Substitutions in a nanobody designed against a phage head closure protein

The target is a phage head closure protein from Lachnospiraceae.

Target sequence: MDYEGALIWEETGKDADGFPQTIQHKTPAYLSETAIKRAEAYEAMRTGVELTAVFRVRLEDWEETRHINNGKPAYAEKVIIDGAEYDIVRVYKPDKSMVELTCS

Starting nanobody, numbered sequentially along the chain: EVQLLESGGGLVQPGGSLRLSCAASGRTFSAFRMAWFRQAPGKERELVSEILLSGRTNYADSVKGRFTISRDNSKNTLYLQMNSLKPEDTAVYYCNAERVPSRDLPSYWGQGTLVTVSS

Predicted complex (target, then binder):
């Protein structure tokens, strides 16, 4: 099933008076949901993480979220679909065109 | 296989400018994310700037507004224009290429070029 959603990362900036504010970076993307594999679910439970969804997204959309954080590459941290927020806990690139996002 | 060779480093006073070059041989740049990293003595290597496949550029906060990354695909060359240099920019600068999209392919590194910013 395909959804119109977005890939999100956030950083701390400052307003005109120097106070902290959150700056949200949002990349629109189509996301297709796929099944959570039993082995993944068991491994996540061992570490105290409950998986709720796995989404697939185009590599181009994923790469558009790439940025530099503290001298290291970083990407989107959340998926949003219809107001529902998911934390990305694992990223897997199964082929040259897609990225698989395991979410909690 | 890609071989990367940096040049253009040197000694410069604070406030000065340098332009780094990275010549690639073996393959063309077209499928690579290209980047500049730097490593100061006793510190971890850090990503300074990159050009994504889309052409979009990213910069570390410490260099935004002062450094400009660019590439010339016809010459297989990556550049880093460094302006308003500060002593904290002193480091060995490395050119990096990573093929995208790809799974488990190695990234490629140059040998580095030293930049020293000192009065």
């Amino acid at each position: 099933m395909d959804y119109e959603g977005a890939l999100i990362w956030e950083e701390t900036g400052k307003d005109a008076d120097g106070f902290p504010q959150t700056i949200q970076h949002k990349t629109p993307a189509y996301l297709s949901e796929t099944a959570i594999k039993r082995a993944e679910a068991y491994e996540a439970m061992r570490t105290g993480v409950e998986l709720t969804a796995v989404f697939r997204v185009r590599l181009e959309d994923w790469e558009e979220t790439r940025h530099i954080n503290n001298g290291k590459p970083a990407y989107a941290e959340k998926v949003i679909i219809d107001g529902a927020e998911y934390d990305i806990v694992r990223v897997y690139k199964p082929d040259k065109s897609m990225v698989e996002l395991t979410c909690s | 296989e890609v071989q990367l060779l940096e040049s253009g480093g040197g000694l410069v006073q604070p406030g000065g400018s340098l332009r780094l070059s990275c010549a690639a041989s073996g393959r063309t740049f077209s499928a690579f994310r290209m980047a500049w990293f730097r490593q100061a003595p006793g510190k971890e290597r850090e990503l300074v700037s990159e050009i994504l496949l889309s052409g979009r550029t990213n910069y570390a906060d410490s260099v935004k507004g002062r450094f400009t990354i660019s590439r010339d695909n016809s010459k297989n060359t990556l550049y880093l224009q460094m302006n308003s240099l500060k002593p904290e920019d002193t480091a060995v600068y490395y050119c990096n290429a990573e093929r995208v999209p790809s799974r488990d392919l190695p990234s490629y590194w140059g040998q580095g070029t030293l930049v020293t910013v000192s009065s």

All structures here are computer models, and every effect on binding is predicted from them rather than measured.

The first variant makes the substitution L52→S in the binder's CDR2, where the leucine only grazes target E63 and R66. The change is predicted to impair binding severely. No reliable complex emerges, which suggests that the leucine's nonpolar bulk matters more than its light contacts imply.

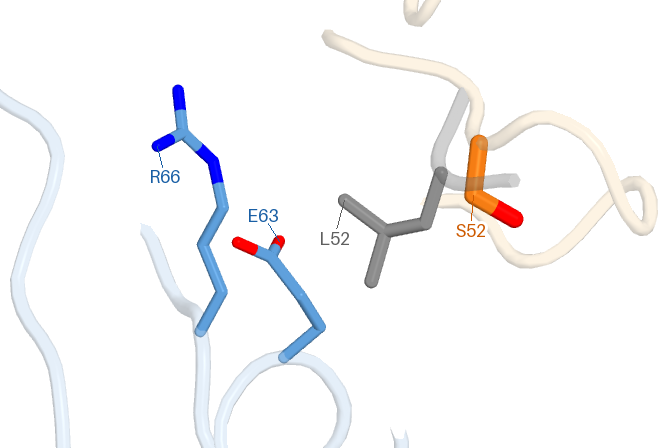
L52→S is overlaid on the earlier pose, with the old side chain gray, the new one orange and target E63 and R66 blue. The close-ups each come from a single predicted structure, whose polar contacts are dashed; the description keeps to bonds found in a majority of the models.

A second variant combines R33→K in CDR1 with L52→Q, S54→H and R56→W in CDR2. Binder R33 forms a salt bridge with target E63 and lies against target R66 despite their like charges. Binder R56 pairs with target E64 and hydrogen bonds to the backbone of E64 and R66, while L52 and S54 meet the target only lightly. The result is a large predicted loss. The binder cannot be placed with confidence, and no substitution can be singled out as the cause.

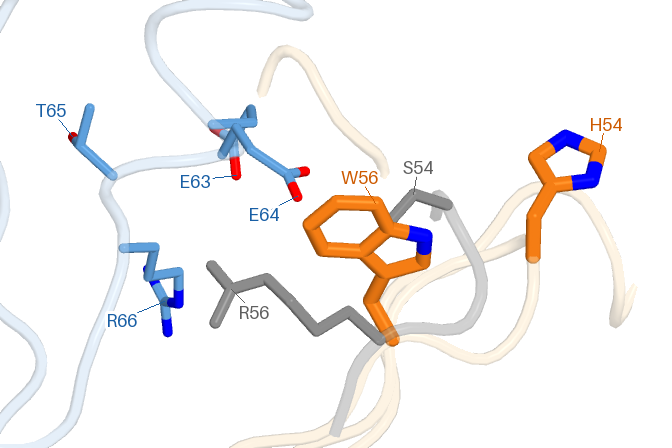
R56→W and S54→H are overlaid on the earlier pose beside target E63, E64, T65 and R66.

Again from the starting design, L52→Y puts an aromatic ring in place of the leucine near target E63 and R66. This is expected to hurt binding badly. The model finds no convincing pose, perhaps because tyrosine is too large for the space.

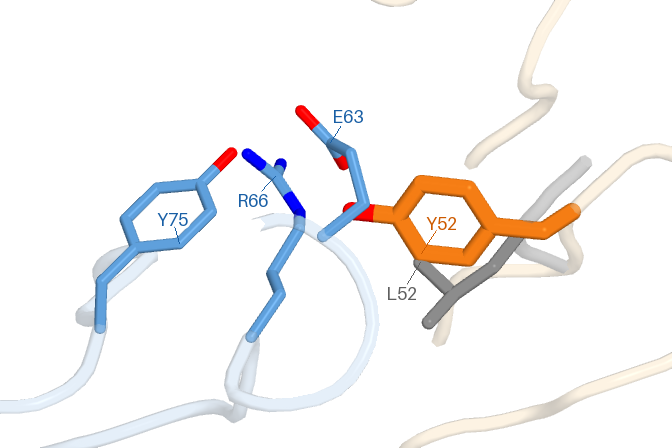
L52→Y is set on the earlier pose near target E63, R66 and Y75.

L52→F replaces the same leucine with a ring that lacks the hydroxyl. The predicted loss is again large, and the pose is uncertain. Hydrophobicity alone therefore seems insufficient here, and size or shape probably matters too.

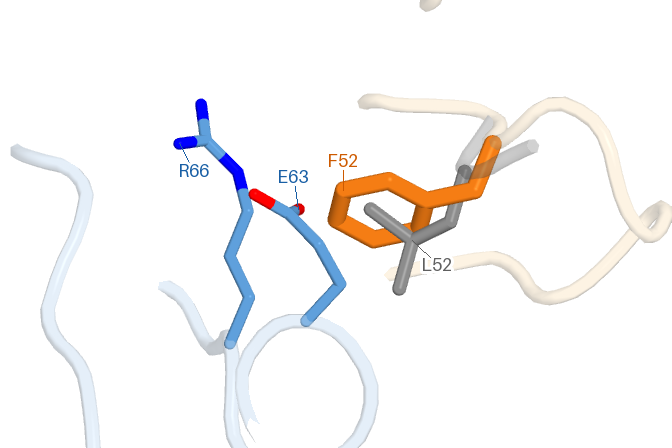
L52→F is set on the earlier pose near target E63 and R66.

R56→K changes the CDR2 arginine that pairs with target E64 and bonds to the target backbone. It is predicted to improve binding, and this variant becomes the best design so far. Lysine keeps the hydrogen bonds to the backbone of target E64 and R66 but gives up the salt bridge. That bridge appears dispensable, although the contacts do not explain the gain.

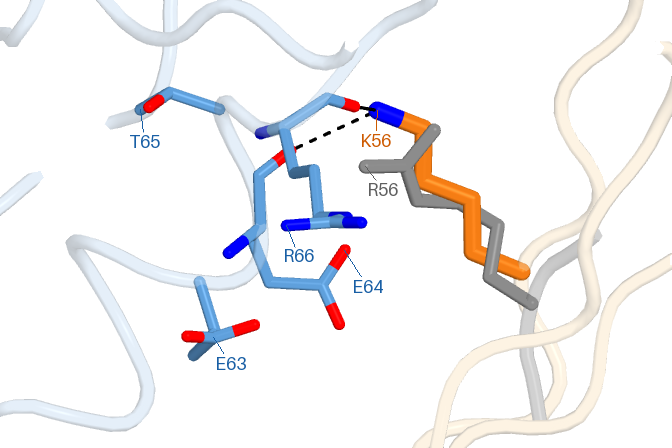
R56→K is shown with target E63, E64, T65 and R66.

With K56 retained, the next variant adds E50→D and Y59→F in CDR2 and P101→T and R103→K in CDR3. Binder E50 forms a salt bridge with target R66 and rests against R66 and I68, and binder P101 sits on target L59. Binder Y59 and R103 brush target I68 and K93, respectively. The set is predicted to impair binding greatly and yields no dependable pose. The shorter aspartate may reach target R66 poorly, but its effect is not isolated.

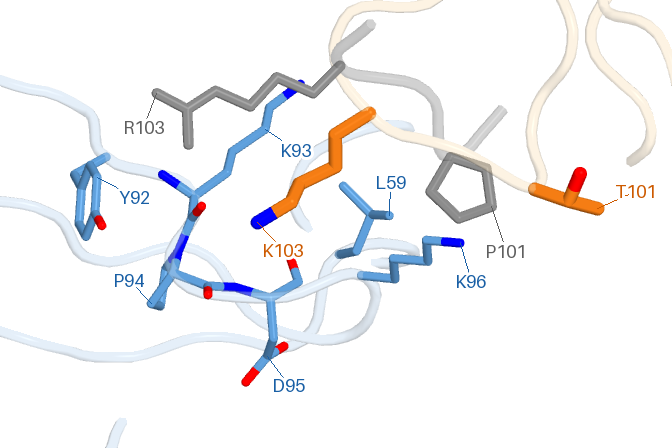
P101→T and R103→K are overlaid on the earlier pose with target L59 and Y92 through K96.

L52→R replaces a leucine that, in the best design so far, lies against target R66. A large predicted loss follows, with no credible complex. A long, positive side chain probably fits poorly in the leucine's place and may also repel the target arginine.

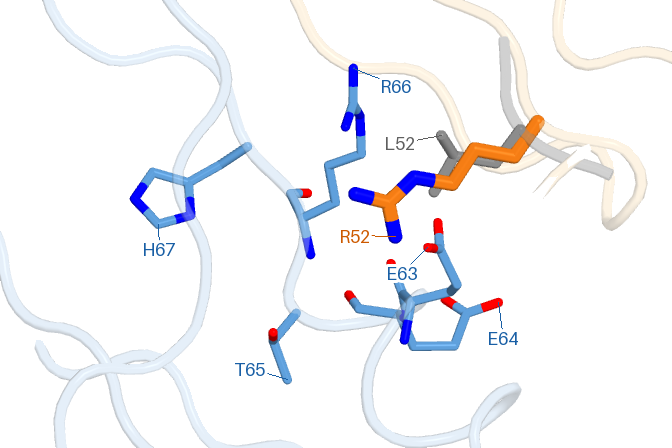
L52→R appears on the earlier pose alongside target E63 through H67.

E50→R reverses the charge of the binder residue that pairs with target R66 and contacts I68. The reversal is expected to hurt severely. No pose can be trusted, plausibly because attraction to target R66 has turned into repulsion.

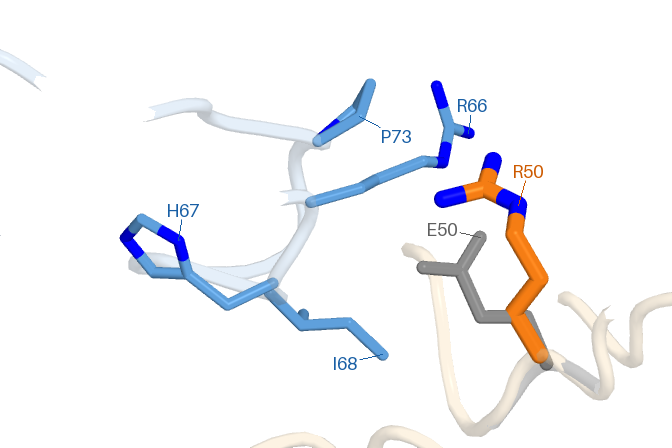
E50→R appears on the earlier pose with target R66, H67, I68 and P73.

S54→G and P101→G remove a binder hydroxyl that now hydrogen bonds to target E64 and a ring that rests on target L59. Together they are predicted to impair binding sharply, leaving the binder's placement unresolved. Besides removing contacts, the glycines may make both loops more flexible and so costlier to order against the target.

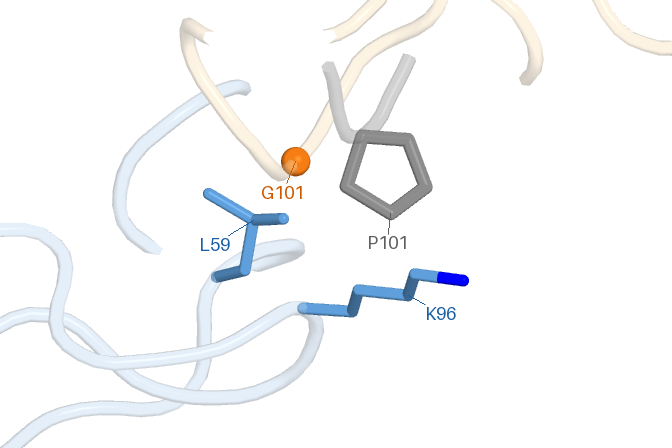
P101→G is shown with target L59 and K96.

Another variant pairs Y59→N, at a binder position that skims target I68, with P101→Y, at the proline on target L59. The pair brings a predicted gain and is carried forward. Binder N59 remains marginal, whereas Y101 lies against target L59 and E60 and hydrogen bonds to E60. Binder V100 also gains contact with target L59. The tyrosine's reach and hydroxyl offer the likelier explanation, though neither substitution is tested alone.

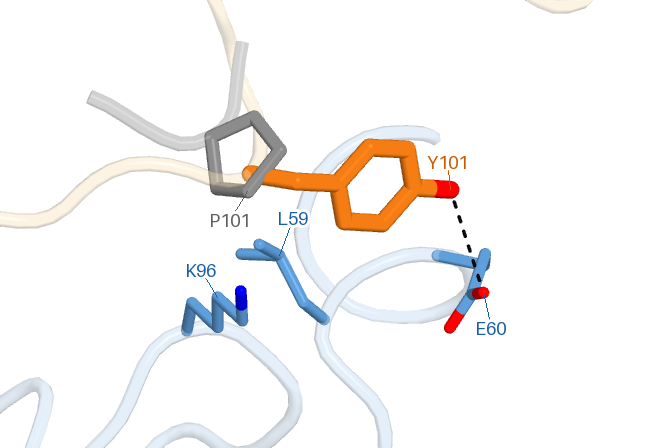
P101→Y is shown with target L59, E60 and K96.

R33→I and V100→K alter the binder arginine that pairs with target E63 and the CDR3 valine that covers target L59 and E63. This combination is expected to hurt binding. I33 touches only target R66, and K100 finds no stable partner. Binder E98 gains a salt bridge with target R66, but binder E46 and Y101 lose their packing against target G71 and E60, respectively. The lost bridge to E63 and the lost valine contacts may both contribute.

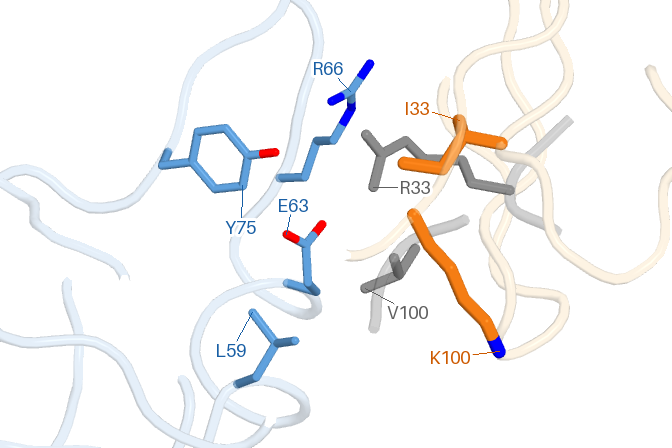
R33→I and V100→K are shown with target L59, E63, R66 and Y75.

R33→L changes only the arginine, which bridges to target E63 and leans on R66. The predicted loss is large, and no well-defined complex forms. The arginine's pairing with E63 seems to outweigh any repulsion from R66, though it is unclear why leucine fares worse than the variant containing isoleucine.

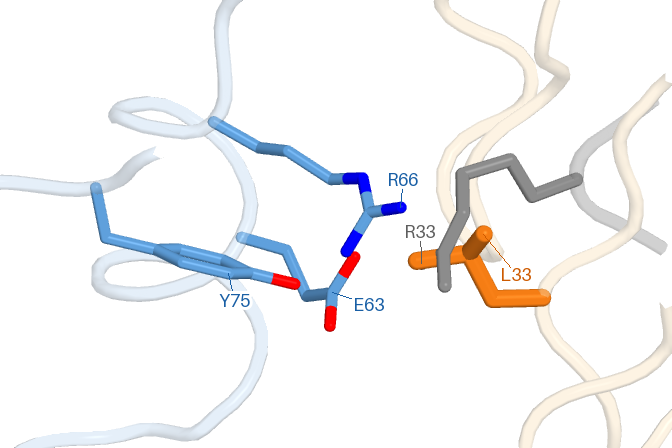
R33→L is shown with target E63, R66 and Y75.

The next variant combines L52→I, N59→Y, Y101→R and R103→P. Beforehand, binder L52 rests on target R66, N59 grazes target I68, and Y101 engages target L59 and E60. Binder R103 by now hydrogen bonds to target Y92 and the backbone of K93 and P94, and lies along P94 and D95. The set is predicted to improve binding and becomes the best design so far.

I52 settles against target E63 and E64, and the restored Y59 stays peripheral. R101 keeps the contact with target L59, forms a salt bridge with E60 and hydrogen bonds to the backbone of K96. P103 makes no lasting contact, and binder D61 comes near the like-charged target E11. Arginine plausibly suits position 101 because its aliphatic stem can cover a leucine while its tip meets a glutamate, but the gain belongs to the substitutions as a group.

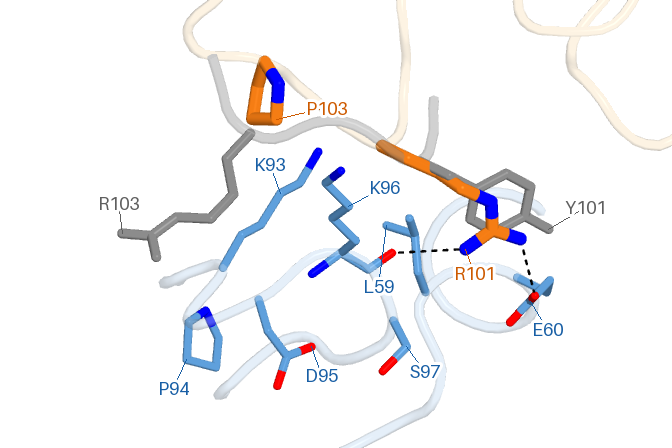
Y101→R and R103→P are shown with target L59, E60 and K93 through S97.

From that design, R33→G, E50→I, S54→N and N58→G are made together. The first two replace the salt bridge partners of target E63 and R66. Binder S54 hydrogen bonds to target E64, and binder N58 bonds to the backbone of target R66 while touching I68. The variant is expected to hurt binding greatly. It has no reliable pose, probably because much of the polar network is removed at once.

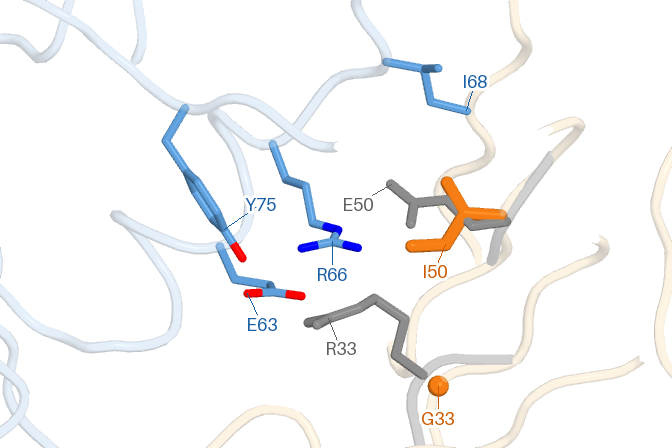
E50→I and R33→G are overlaid on the earlier pose with target E63, R66, I68 and Y75.

R33→F replaces the binder's partner for target E63, and the accompanying S102→T changes a CDR3 serine that just reaches target K96. The outcome is a predicted loss. F33 lies against target E63 and R66, and T102 has no consistent contact. Binder E98 and R101 gain salt bridges with target R66 and E63, respectively, but I52 loses target E63 and R101 loses its bond to the target K96 backbone. The ring seems to supply packing without fully replacing arginine, although the threonine may share responsibility.

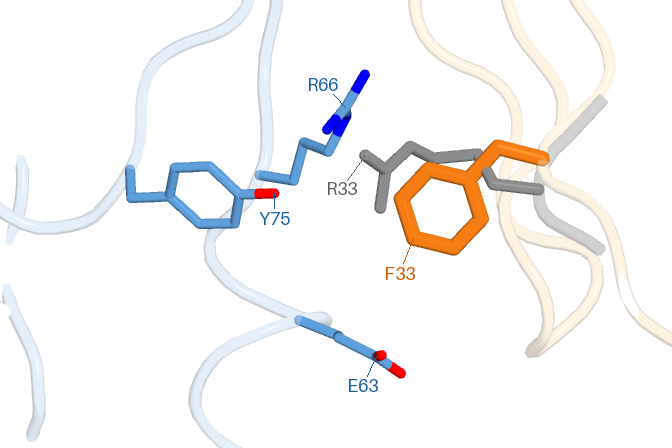
R33→F is shown with target E63, R66 and Y75.

S102→N alone changes the serine at the edge of target K96. Predicted binding is essentially unchanged, and the serine is kept. Asparagine makes similarly faint contact, and a new backbone hydrogen bond between binder V100 and target K93 brings no evident benefit.

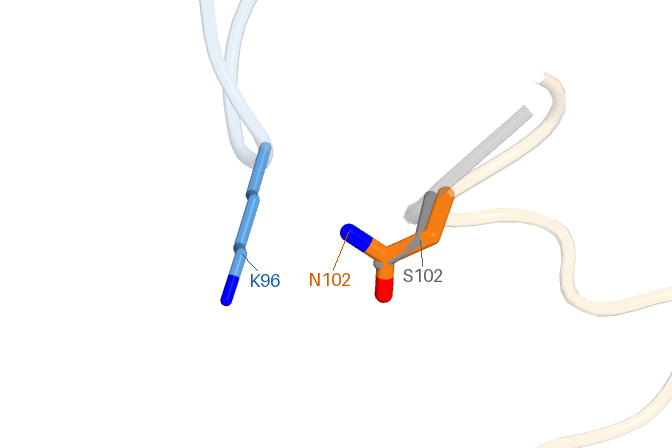
S102→N is shown with target K96.

I52→T exchanges the binder isoleucine lying on target E63 and E64 for a smaller, polar residue with similar branching. It is predicted to impair binding heavily, and the model settles on no clear pose. As with serine, the likely problem is too little nonpolar bulk.

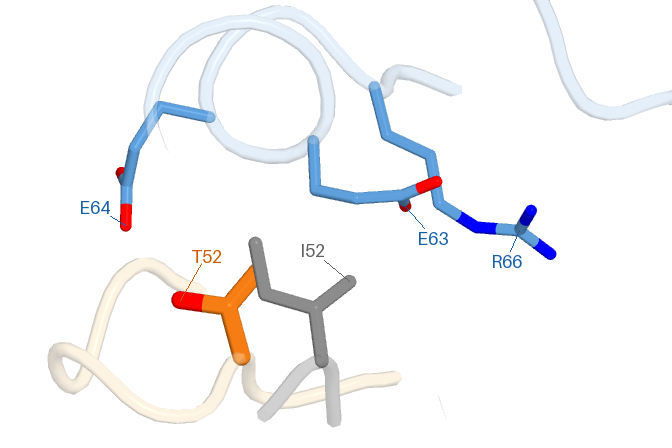
I52→T is set on the earlier pose near target E63, E64 and R66.

A further variant combines R33→M, S54→R, K56→R and R101→P. Binder R33 pairs with target E63, S54 bonds to target E64, K56 bonds to the target backbone at E64 and R66, and R101 engages target L59, E60 and K96. A large predicted loss results. M33 retains only the packing against target R66, and P101 meets target E63 and makes a backbone hydrogen bond with K93. R54 lies on target E60 and E64 and pairs with target D61, while R56 keeps the backbone bonds and regains the bridge to target E64. Binder I52 shifts from target E63 to R66, and binder L53 reaches target E60 and E63. These new contacts apparently cannot make up for the salt bridges lost at positions 33 and 101, though the individual effects are not separable.

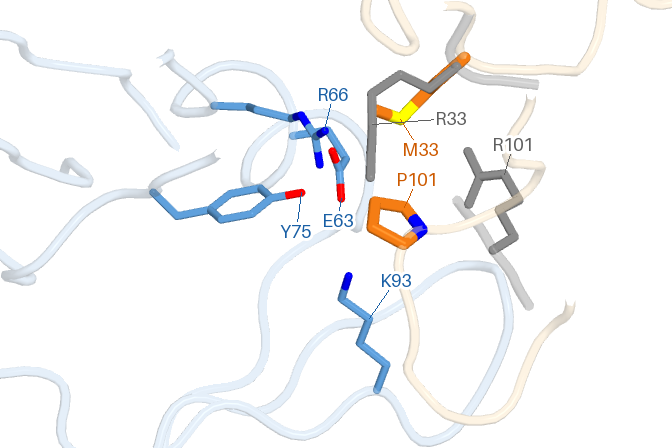
R101→P and R33→M are shown with target E63, R66, Y75 and K93, with the old binder overlaid on the new pose.

The best design overall differs from the start by L52→I, R56→K, P101→R and R103→P. It is predicted to bind far better than the starting nanobody, and its interface is modelled with confidence.

Final sequence: EVQLLESGGGLVQPGGSLRLSCAASGRTFSAFRMAWFRQAPGKERELVSEIILSGKTNYADSVKGRFTISRDNSKNTLYLQMNSLKPEDTAVYYCNAERVRSPDLPSYWGQGTLVTVSS

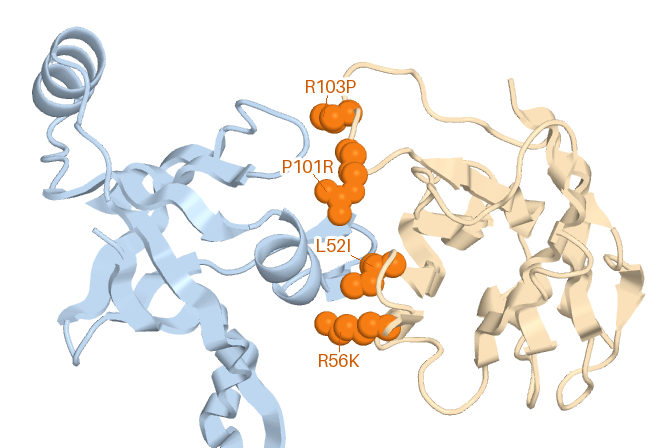
The whole final complex is shown with the target pale blue, the binder pale orange and the side chains that differ from the start as orange spheres.

Against this target, the predictions favor a binder that complements the acidic E60, E63 and E64 and the neighboring basic R66. That means arginine at binder position 33 for target E63, glutamate at 50 for target R66, and a long side chain at 101 that spans target L59 and E60, with arginine in the best design and tyrosine in an earlier gain. At position 52 they favor a medium aliphatic residue, leucine or isoleucine, and at 56 lysine over arginine.

The favored design also keeps binder S54 and N58 as small hydrogen bonding residues and V100 as a nonpolar cover for target L59, although none is tested alone. Binder framework residues E46 and L47, never varied, hold the target region around I68, G71 and P73. Binder positions 59, 102 and 103 appear more tolerant. The predictions argue against small polar, aromatic or positive residues at 52, a positive charge at 50, uncharged replacements at 33, and glycines at 54 and 101 together. Extra contacts elsewhere are not expected to help when they come at the cost of the central charge pairs.